Mutations in a minibinder against a DUF4351 domain-containing protein

The target was a DUF4351 domain-containing protein from Ectothiorhodospira.

Target sequence: MPYVNTIERVEREKALQQGVEQGLEQGVGQGRQLEARRILQRQLSKRFGELPDWVSEQLEAADVDQLEAWSDEILFAESLDALFRH

Starting binder sequence: SSSEEELEEIALAADLLSDNYYYALSVLEAAEDNGVSDDEIEKIRRRYERIERMYISVLRELAAAASSSSSQ

In silico complex, binder last:
């Protein structure tokens, strides 16, 4: 019984570790989009003040590549319209 | 056009770049820790390095502007 329990424990630990690694990769992608949106909204508020609803709609619709591109451009944009129309 | 207005503009740029820098660093660290493909890591690293250069540059400007202000 101890030998069988030891083998089963090792296989369970391997399966658990593989599941954690897969969950982290998936969580990284979702976390990246959510974090990028949160940071960009904060940056826009810092620079432009209160944001109109259409800005929030743009942020919710955008993928991470677009969100990161806007974060790169916020330093040089002259206005909200300029930033989102490029 | 005053030195106070310039200092505030540089400080805002530094604040925005700080957000970009720490976000880009966290994305790079997560990608390295999770074994993301080499191609994806390279894209993430290029963005991080570009932001890092801008952040260091603006921090130098901020330090120079703050020193000029306190000299009065």
């Amino acid at each position: 019984m101890p030998y069988v329990n030891t083998i089963e424990r090792v296989e369970r630990e391997k399966a658990l570790q593989q599941g954690v690694e897969q969950g982290l990769e998936q969580g990284v992608g979702q976390g990246r989009q959510l974090e990028a949106r949160r940071i960009l909204q904060r940056q826009l508020s810092k620079r432009f003040g209160e944001l109109p609803d259409w800005v929030s709609e743009q942020l919710e619709a955008a993928d991470v590549d677009q969100l990161e591109a806007w974060s790169d451009e916020i330093l040089f944009a002259e206005s909200l319209d300029a930033l989102f129309r490029h | 056009s005053s030195s106070e207005e310039e200092l505030e503009e540089i400080a805002l740029a530094a604040d925005l770049l700080s957000d970009n820098y720490y976000y880009a660093l966290s994305v790079l660290e997560a990608a390295e820790d999770n074994g993301v493909s080499d191609d994806e890591i390279e894209k993430i690293r290029r963005r991080y390095e570009r932001i890092e250069r801008m952040y260091i540059s603006v921090l130098r400007e901020l330090a120079a502007a703050a020193s000029s202000s306190s000299s009065q």

All structures and binding effects described here were predicted by computation, and none was measured.

1. L16M+R50S was a poorer predicted binder than the starting design, which remained the incumbent. Like leucine, M16 lay against target Q43 and L75, but it exchanged target K46 for I74. S50 gave up the arginine's salt bridge to target D72, and binder D19 lost its bridge to K46. New packing elsewhere, including binder M54 against L75, apparently did not make up for the missing charge pairs, although neither mutation was tested alone.

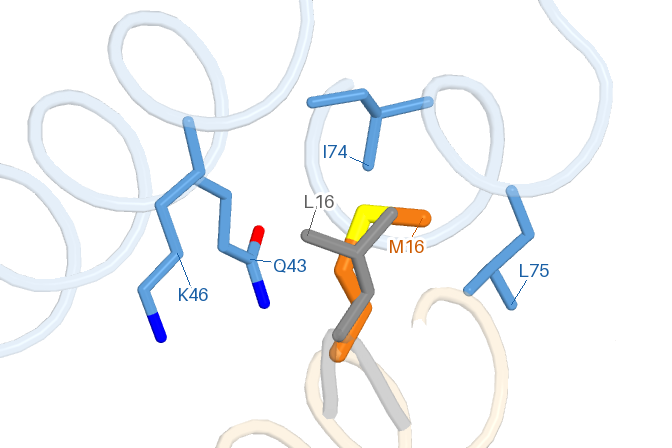
L16M beside target Q43, K46, I74 and L75, with the old side chain in gray, the new one in orange and target residues in blue. Here and below, any dashes link polar atoms that lie close in one sampled model; a bond that most other predictions lack is treated as absent in the text.

2. D15N+I44V left predicted affinity about unchanged and was not kept. N15 stayed against target K46, replacing the aspartate's salt bridge with a hydrogen bond, which suggested that a neutral polar group could serve here. On the binder's second helix, the shorter V44 only grazed target R32, where isoleucine had packed.

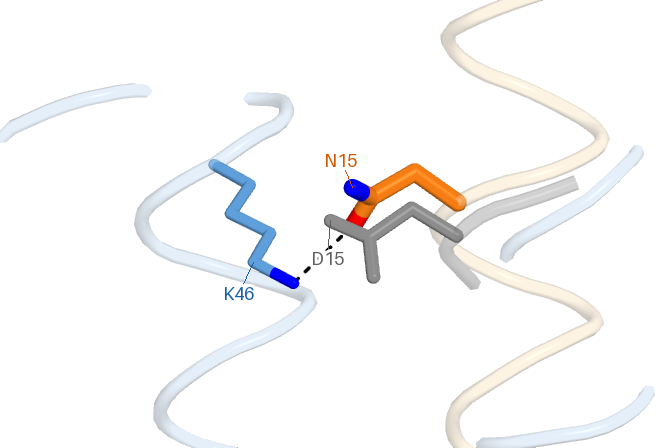
D15N on the binder, shown with target K46.

3. D15N+A30N scored about level with the incumbent, which stayed in place. N15 again formed a hydrogen bond to target K46. Further along the first helix, A30 had only brushed target V28, and N30 found no lasting partner. Binder N34 lost its packing against target L24, seemingly at little cost.

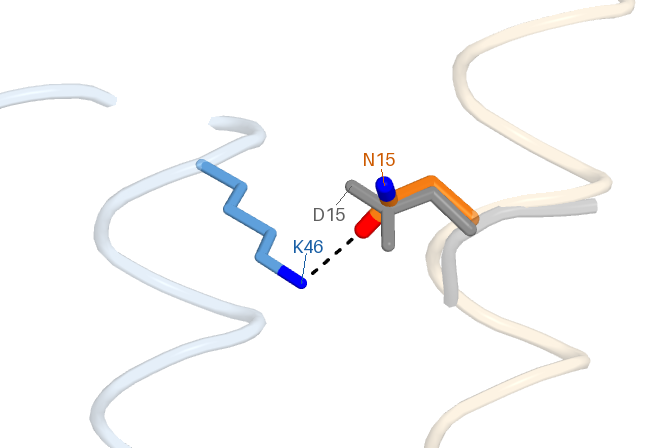
Target K46 and the binder's D15N mutation.

4. With D15L+L17K, predicted affinity decreased sharply. In the incumbent, D15 had paired with target K46 and L17 had rested on target L75. The variant could not be placed reliably on the target, so its contacts were unknown. Removing a polar partner from a lysine while putting a charge beside a leucine plausibly made two chemical mismatches at once.

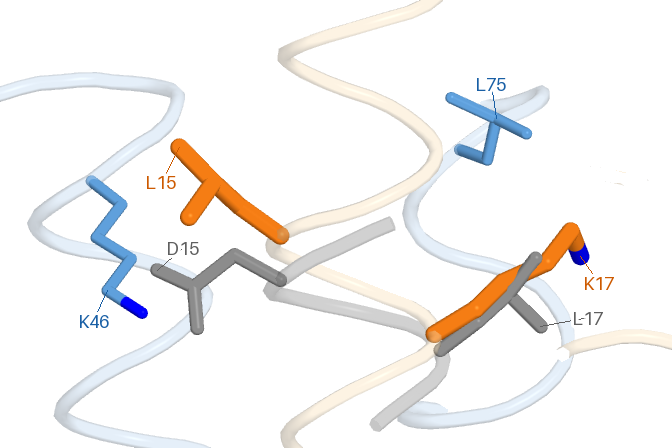
L17K and D15L, shown with target K46 and L75.

5. Y23W+N34F was a much poorer predicted binder. Binder Y23 had sat among target E35, A36, I39 and E68, with hydrogen bonds to E68 and the backbone of target R32. Tryptophan kept most of the packing, trading E35 for target S71, but made neither bond. F34 retained target L24 and added V28. Loss of the tyrosine hydroxyl was a likely cause, though a cost from F34 could not be excluded.

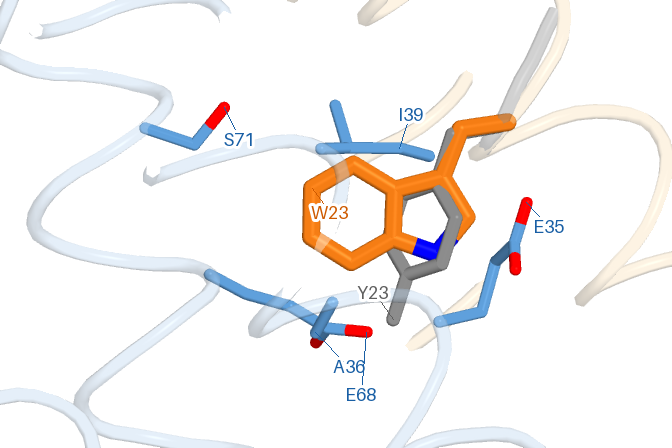
Y23W among target E35, A36, I39, E68 and S71, with the old binder overlaid on the new pose.

6. A30E+R47Y scored below the incumbent. Binder R47 had lain against target E68 and formed a salt bridge with target D72, and tyrosine preserved only the packing. E30, like the alanine, hardly reached target V28, and binder N34 came away from target L24. Depriving the acidic D72 of a partner seemed the simplest explanation.

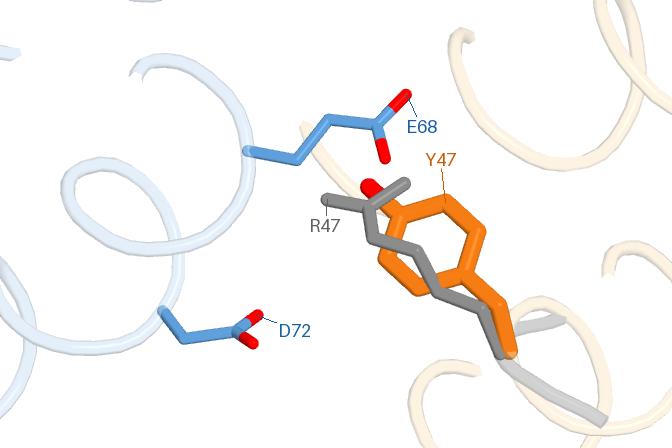
R47Y near target E68 and D72, with the old binder superposed on the new pose.

7. D15I+I44V decreased predicted affinity. I15 still leaned on target K46 but could offer it neither a charge nor a hydrogen bond, and binder L16 lost its packing on that lysine. V44 again made only slight contact with target R32. This variant differed from variant 2 solely in having isoleucine rather than asparagine at position 15, which pointed to a preference for a polar side chain there.

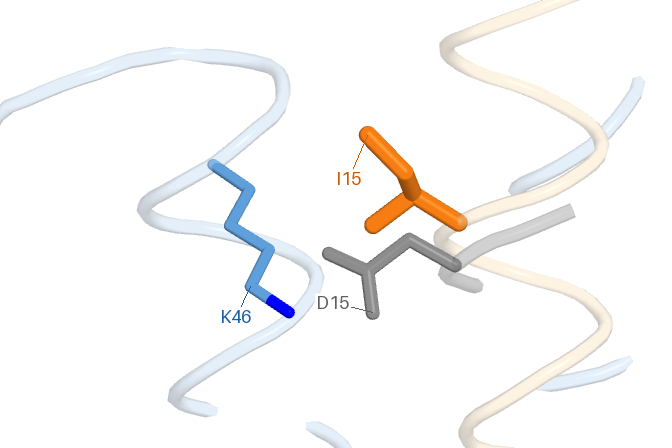
D15I on the binder, next to target K46.

8. V27Y+A30W scored far below the incumbent. Binder V27 had packed against target R32; tyrosine kept that contact, added a hydrogen bond to it and reached target L24, while W30 settled on target V28. The binder shifted, bringing its Y22 against target E13 and Q17 and its Y55 into a hydrogen bond with E13. Binder E40 lost its salt bridge to R32, and binder N34 left L24. The two large rings may have been too bulky for the original arrangement.

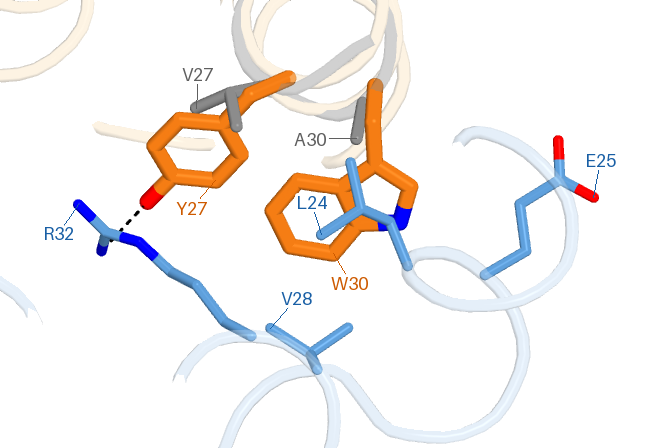
V27Y and A30W with target L24, E25, V28 and R32, the old binder overlaid on the new pose.

9. R47Y+I51H was about as good a predicted binder as the incumbent and did not replace it. Y47 again lay against target E68 without bridging to target D72. This time H51 formed a hydrogen bond to D72, which isoleucine had scarcely touched. Comparison with variant 6 suggested that the histidine compensated for the missing arginine, although those variants also differed at position 30.

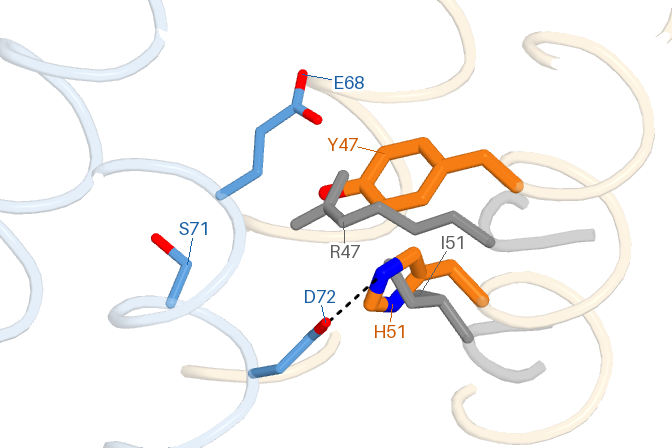
R47Y and I51H beside target E68, S71 and D72.

10. I44V+M54Q increased predicted affinity, and this variant became the incumbent. V44 reduced the packing on target R32 to a glancing contact. Q54 just reached target L75, whereas methionine had had no steady partner. Since I44V had brought no gain in its other pairings, M54Q was the likelier contributor, but it was not isolated and the contacts did not explain the improvement.

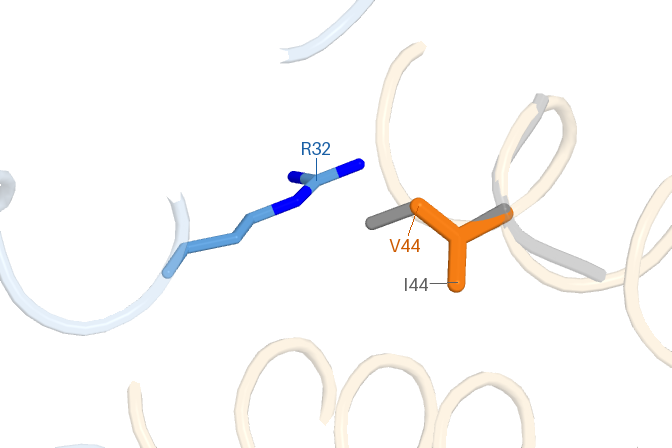
I44V near target R32, with the old binder superposed on the new pose.

11. D15S+A63E was a better predicted binder than the new incumbent, and both mutations were carried forward alongside I44V+M54Q. S15 replaced the salt bridge and packing at target K46 with a hydrogen bond, and binder L12 gained packing on the same lysine. The small serine may have satisfied the amino group while leaving room for leucine along the lysine's carbon chain. Position 63 had no stable target contact before or after, but an indirect contribution remained possible.

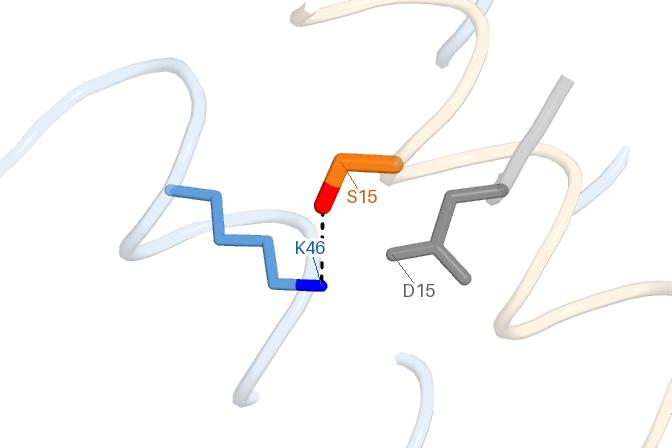
D15S on the binder, shown with target K46.

12. With E8A+V27Y, predicted affinity decreased. Neither glutamate nor alanine at binder position 8 engaged the target. Y27 kept valine's contact with target R32 and added target V28, but binder R47 lost a hydrogen bond that it made to the backbone of target E68 in the incumbent. The larger ring may have disturbed the seating of the second helix.

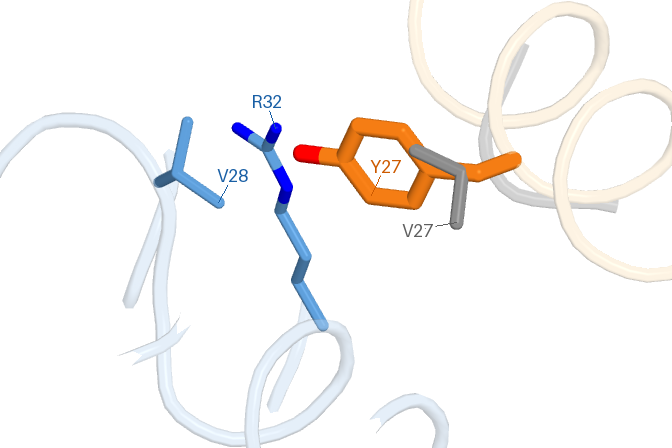
V27Y beside target V28 and R32.

13. L25K+V27Y was a poorer predicted binder than the incumbent. Binder position 25 had no lasting target contact as leucine or lysine. Y27 spread across target L24, V28 and R32, yet the bond from binder R47 to the target E68 backbone was again missing. Broader packing at position 27 was evidently not enough to improve the design.

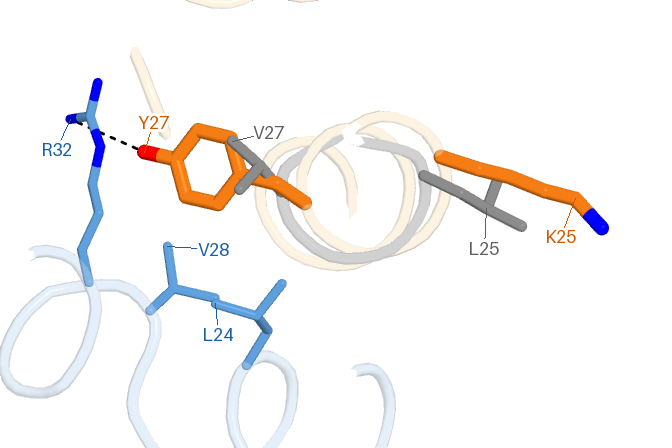
V27Y and L25K with target L24, V28 and R32, the old binder overlaid on the new pose.

14. A13V+V27Y scored about the same as the incumbent and was not adopted. Y27 lay against target V28 and R32. V13 lightly touched target L75, as alanine had, and also target R47, which gained a salt bridge from binder E9. The binder's own R47 kept its bond to the target E68 backbone. Either the new bridge or the preserved bond might have accounted for the tyrosine being tolerated here.

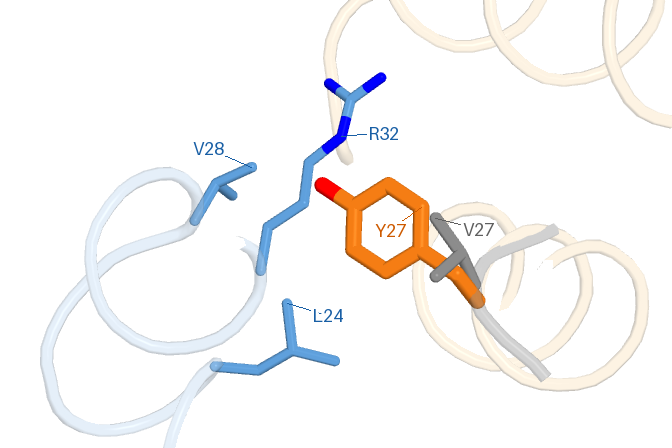
V27Y near target L24, V28 and R32, with the old binder superposed on the new pose.

15. V27Y+R60I caused a large decrease in predicted affinity. The tyrosine packed against target V28 and R32, and binder R47 lost its hydrogen bond to the target E68 backbone. Position 60 made no steady target contact in either form. These changes resembled those of variant 12 and did not account for the greater drop.

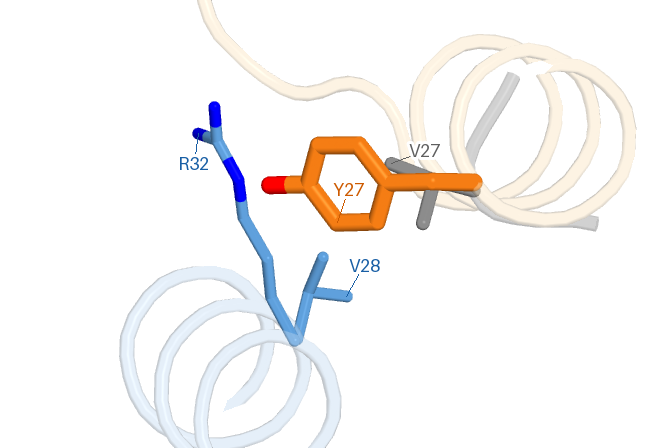
Target V28 and R32 with the binder's V27Y mutation.

16. V27Y+N34A scored below the incumbent. Binder N34 was by now only marginally in touch with target L24, and alanine merely skimmed L24 and target V28. Y27 once more added V28 to its contact with target R32, while the bond between binder R47 and the target E68 backbone disappeared. Trimming a side chain two helical turns away did not appear to accommodate the ring.

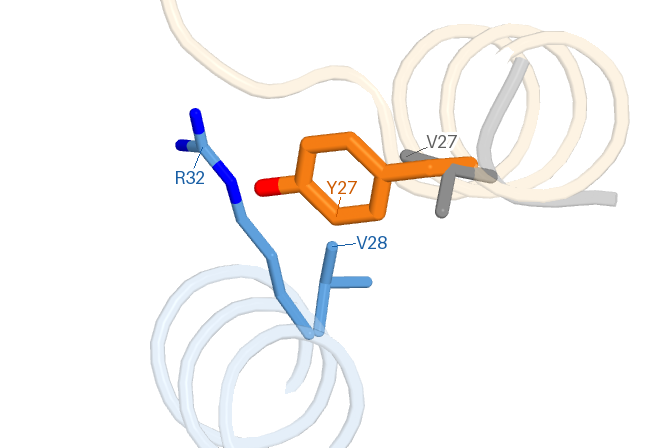
The V27Y site, drawn with target V28 and R32.

17. E6R+V27Y gave a poorer predicted binder. Position 6 had no consistent target partner with either charge. Y27 rested on target V28 and R32 and also formed a hydrogen bond to R32. That extra bond apparently did not outweigh the costs, which may have included another loss of the bond from binder R47 to the target E68 backbone.

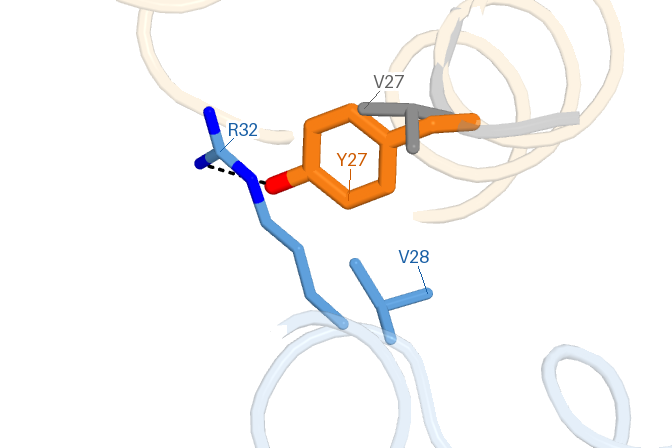
V27Y beside target V28 and R32, with the old binder overlaid on the new pose.

18. For V27Y+S67A, predicted affinity decreased greatly. Y27 packed only against target R32, as valine already had, and binder R47 again lost its bond to the target E68 backbone. Position 67, near the binder's C-terminus, held no stable contact before or after. The contacts left the size of the decrease unexplained.

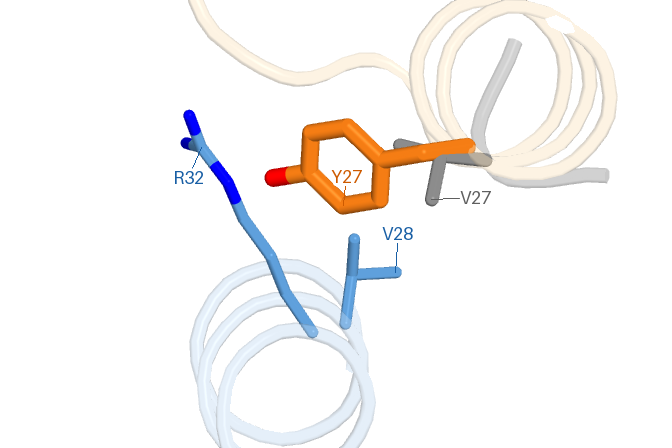
V27Y on the binder, shown with target V28 and R32.

19. N34A+V36E left predicted affinity essentially where it was, and the incumbent was retained. Binder position 34 exchanged a faint contact with target L24 for one with target E25. In the binder's loop, position 36 went from grazing E25 to grazing target V28. Both seemed too peripheral for these mutations to matter much.

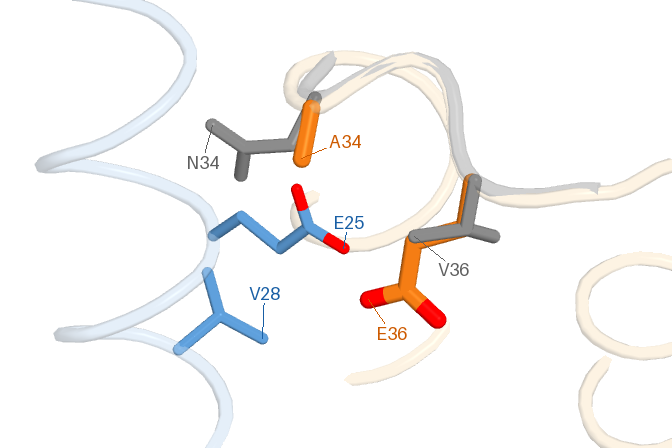
N34A and V36E near target E25 and V28, with the old binder superposed on the new pose.

The best design overall was variant 11, which carried D15S+I44V+M54Q+A63E. It was a better predicted binder than the starting design, and its interface was modelled with confidence.

Final binder sequence: SSSEEELEEIALAASLLSDNYYYALSVLEAAEDNGVSDDEIEKVRRRYERIERQYISVLRELEAAASSSSSQ

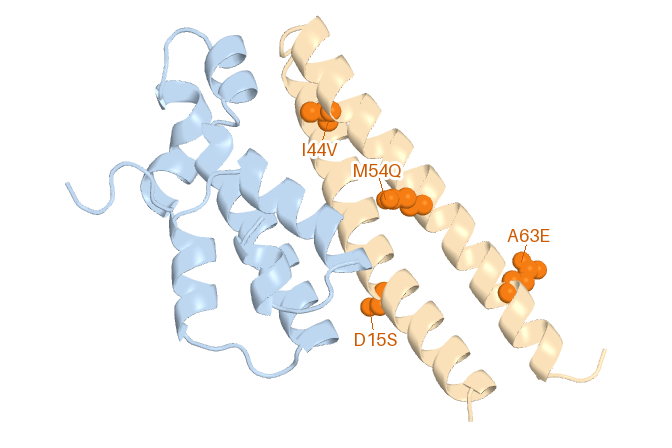
The whole final complex, with the target in pale blue, the binder in pale orange and side chains that differ from the start as orange spheres.

On the binder's first helix, the predictions favored hydrophobic packing interspersed with polar partners. Binder L12, L16 and L17 together covered target Q43, K46 and L75. Binder D19 bridged to target R42 and K46, and binder N20 formed hydrogen bonds to Q43 and the backbone of target S71. Position 15 suited a polar group able to bond with K46, with serine in the best design. Tyrosine suited position 23, packing among target E35, A36, I39 and E68 and bonding to E68, while a compact valine at position 27 met target R32.

On the second helix, the predictions favored complementary charges: binder E40 with target R32, binder K43 with target D65, binder R47 with target E68 and D72, and binder R50 with D72.

Because mutations came in pairs, the cautions were inferences. The predictions disfavored a hydrophobic residue at binder position 15, lysine at 17, tryptophan at 23, and removing a partner of target D72 without supplying another. Variants with tyrosine at 27 at best matched the incumbent and usually scored below it. Overall, the predictions favored preserving the polar contacts across both helices over adding aromatic bulk near target L24 and V28.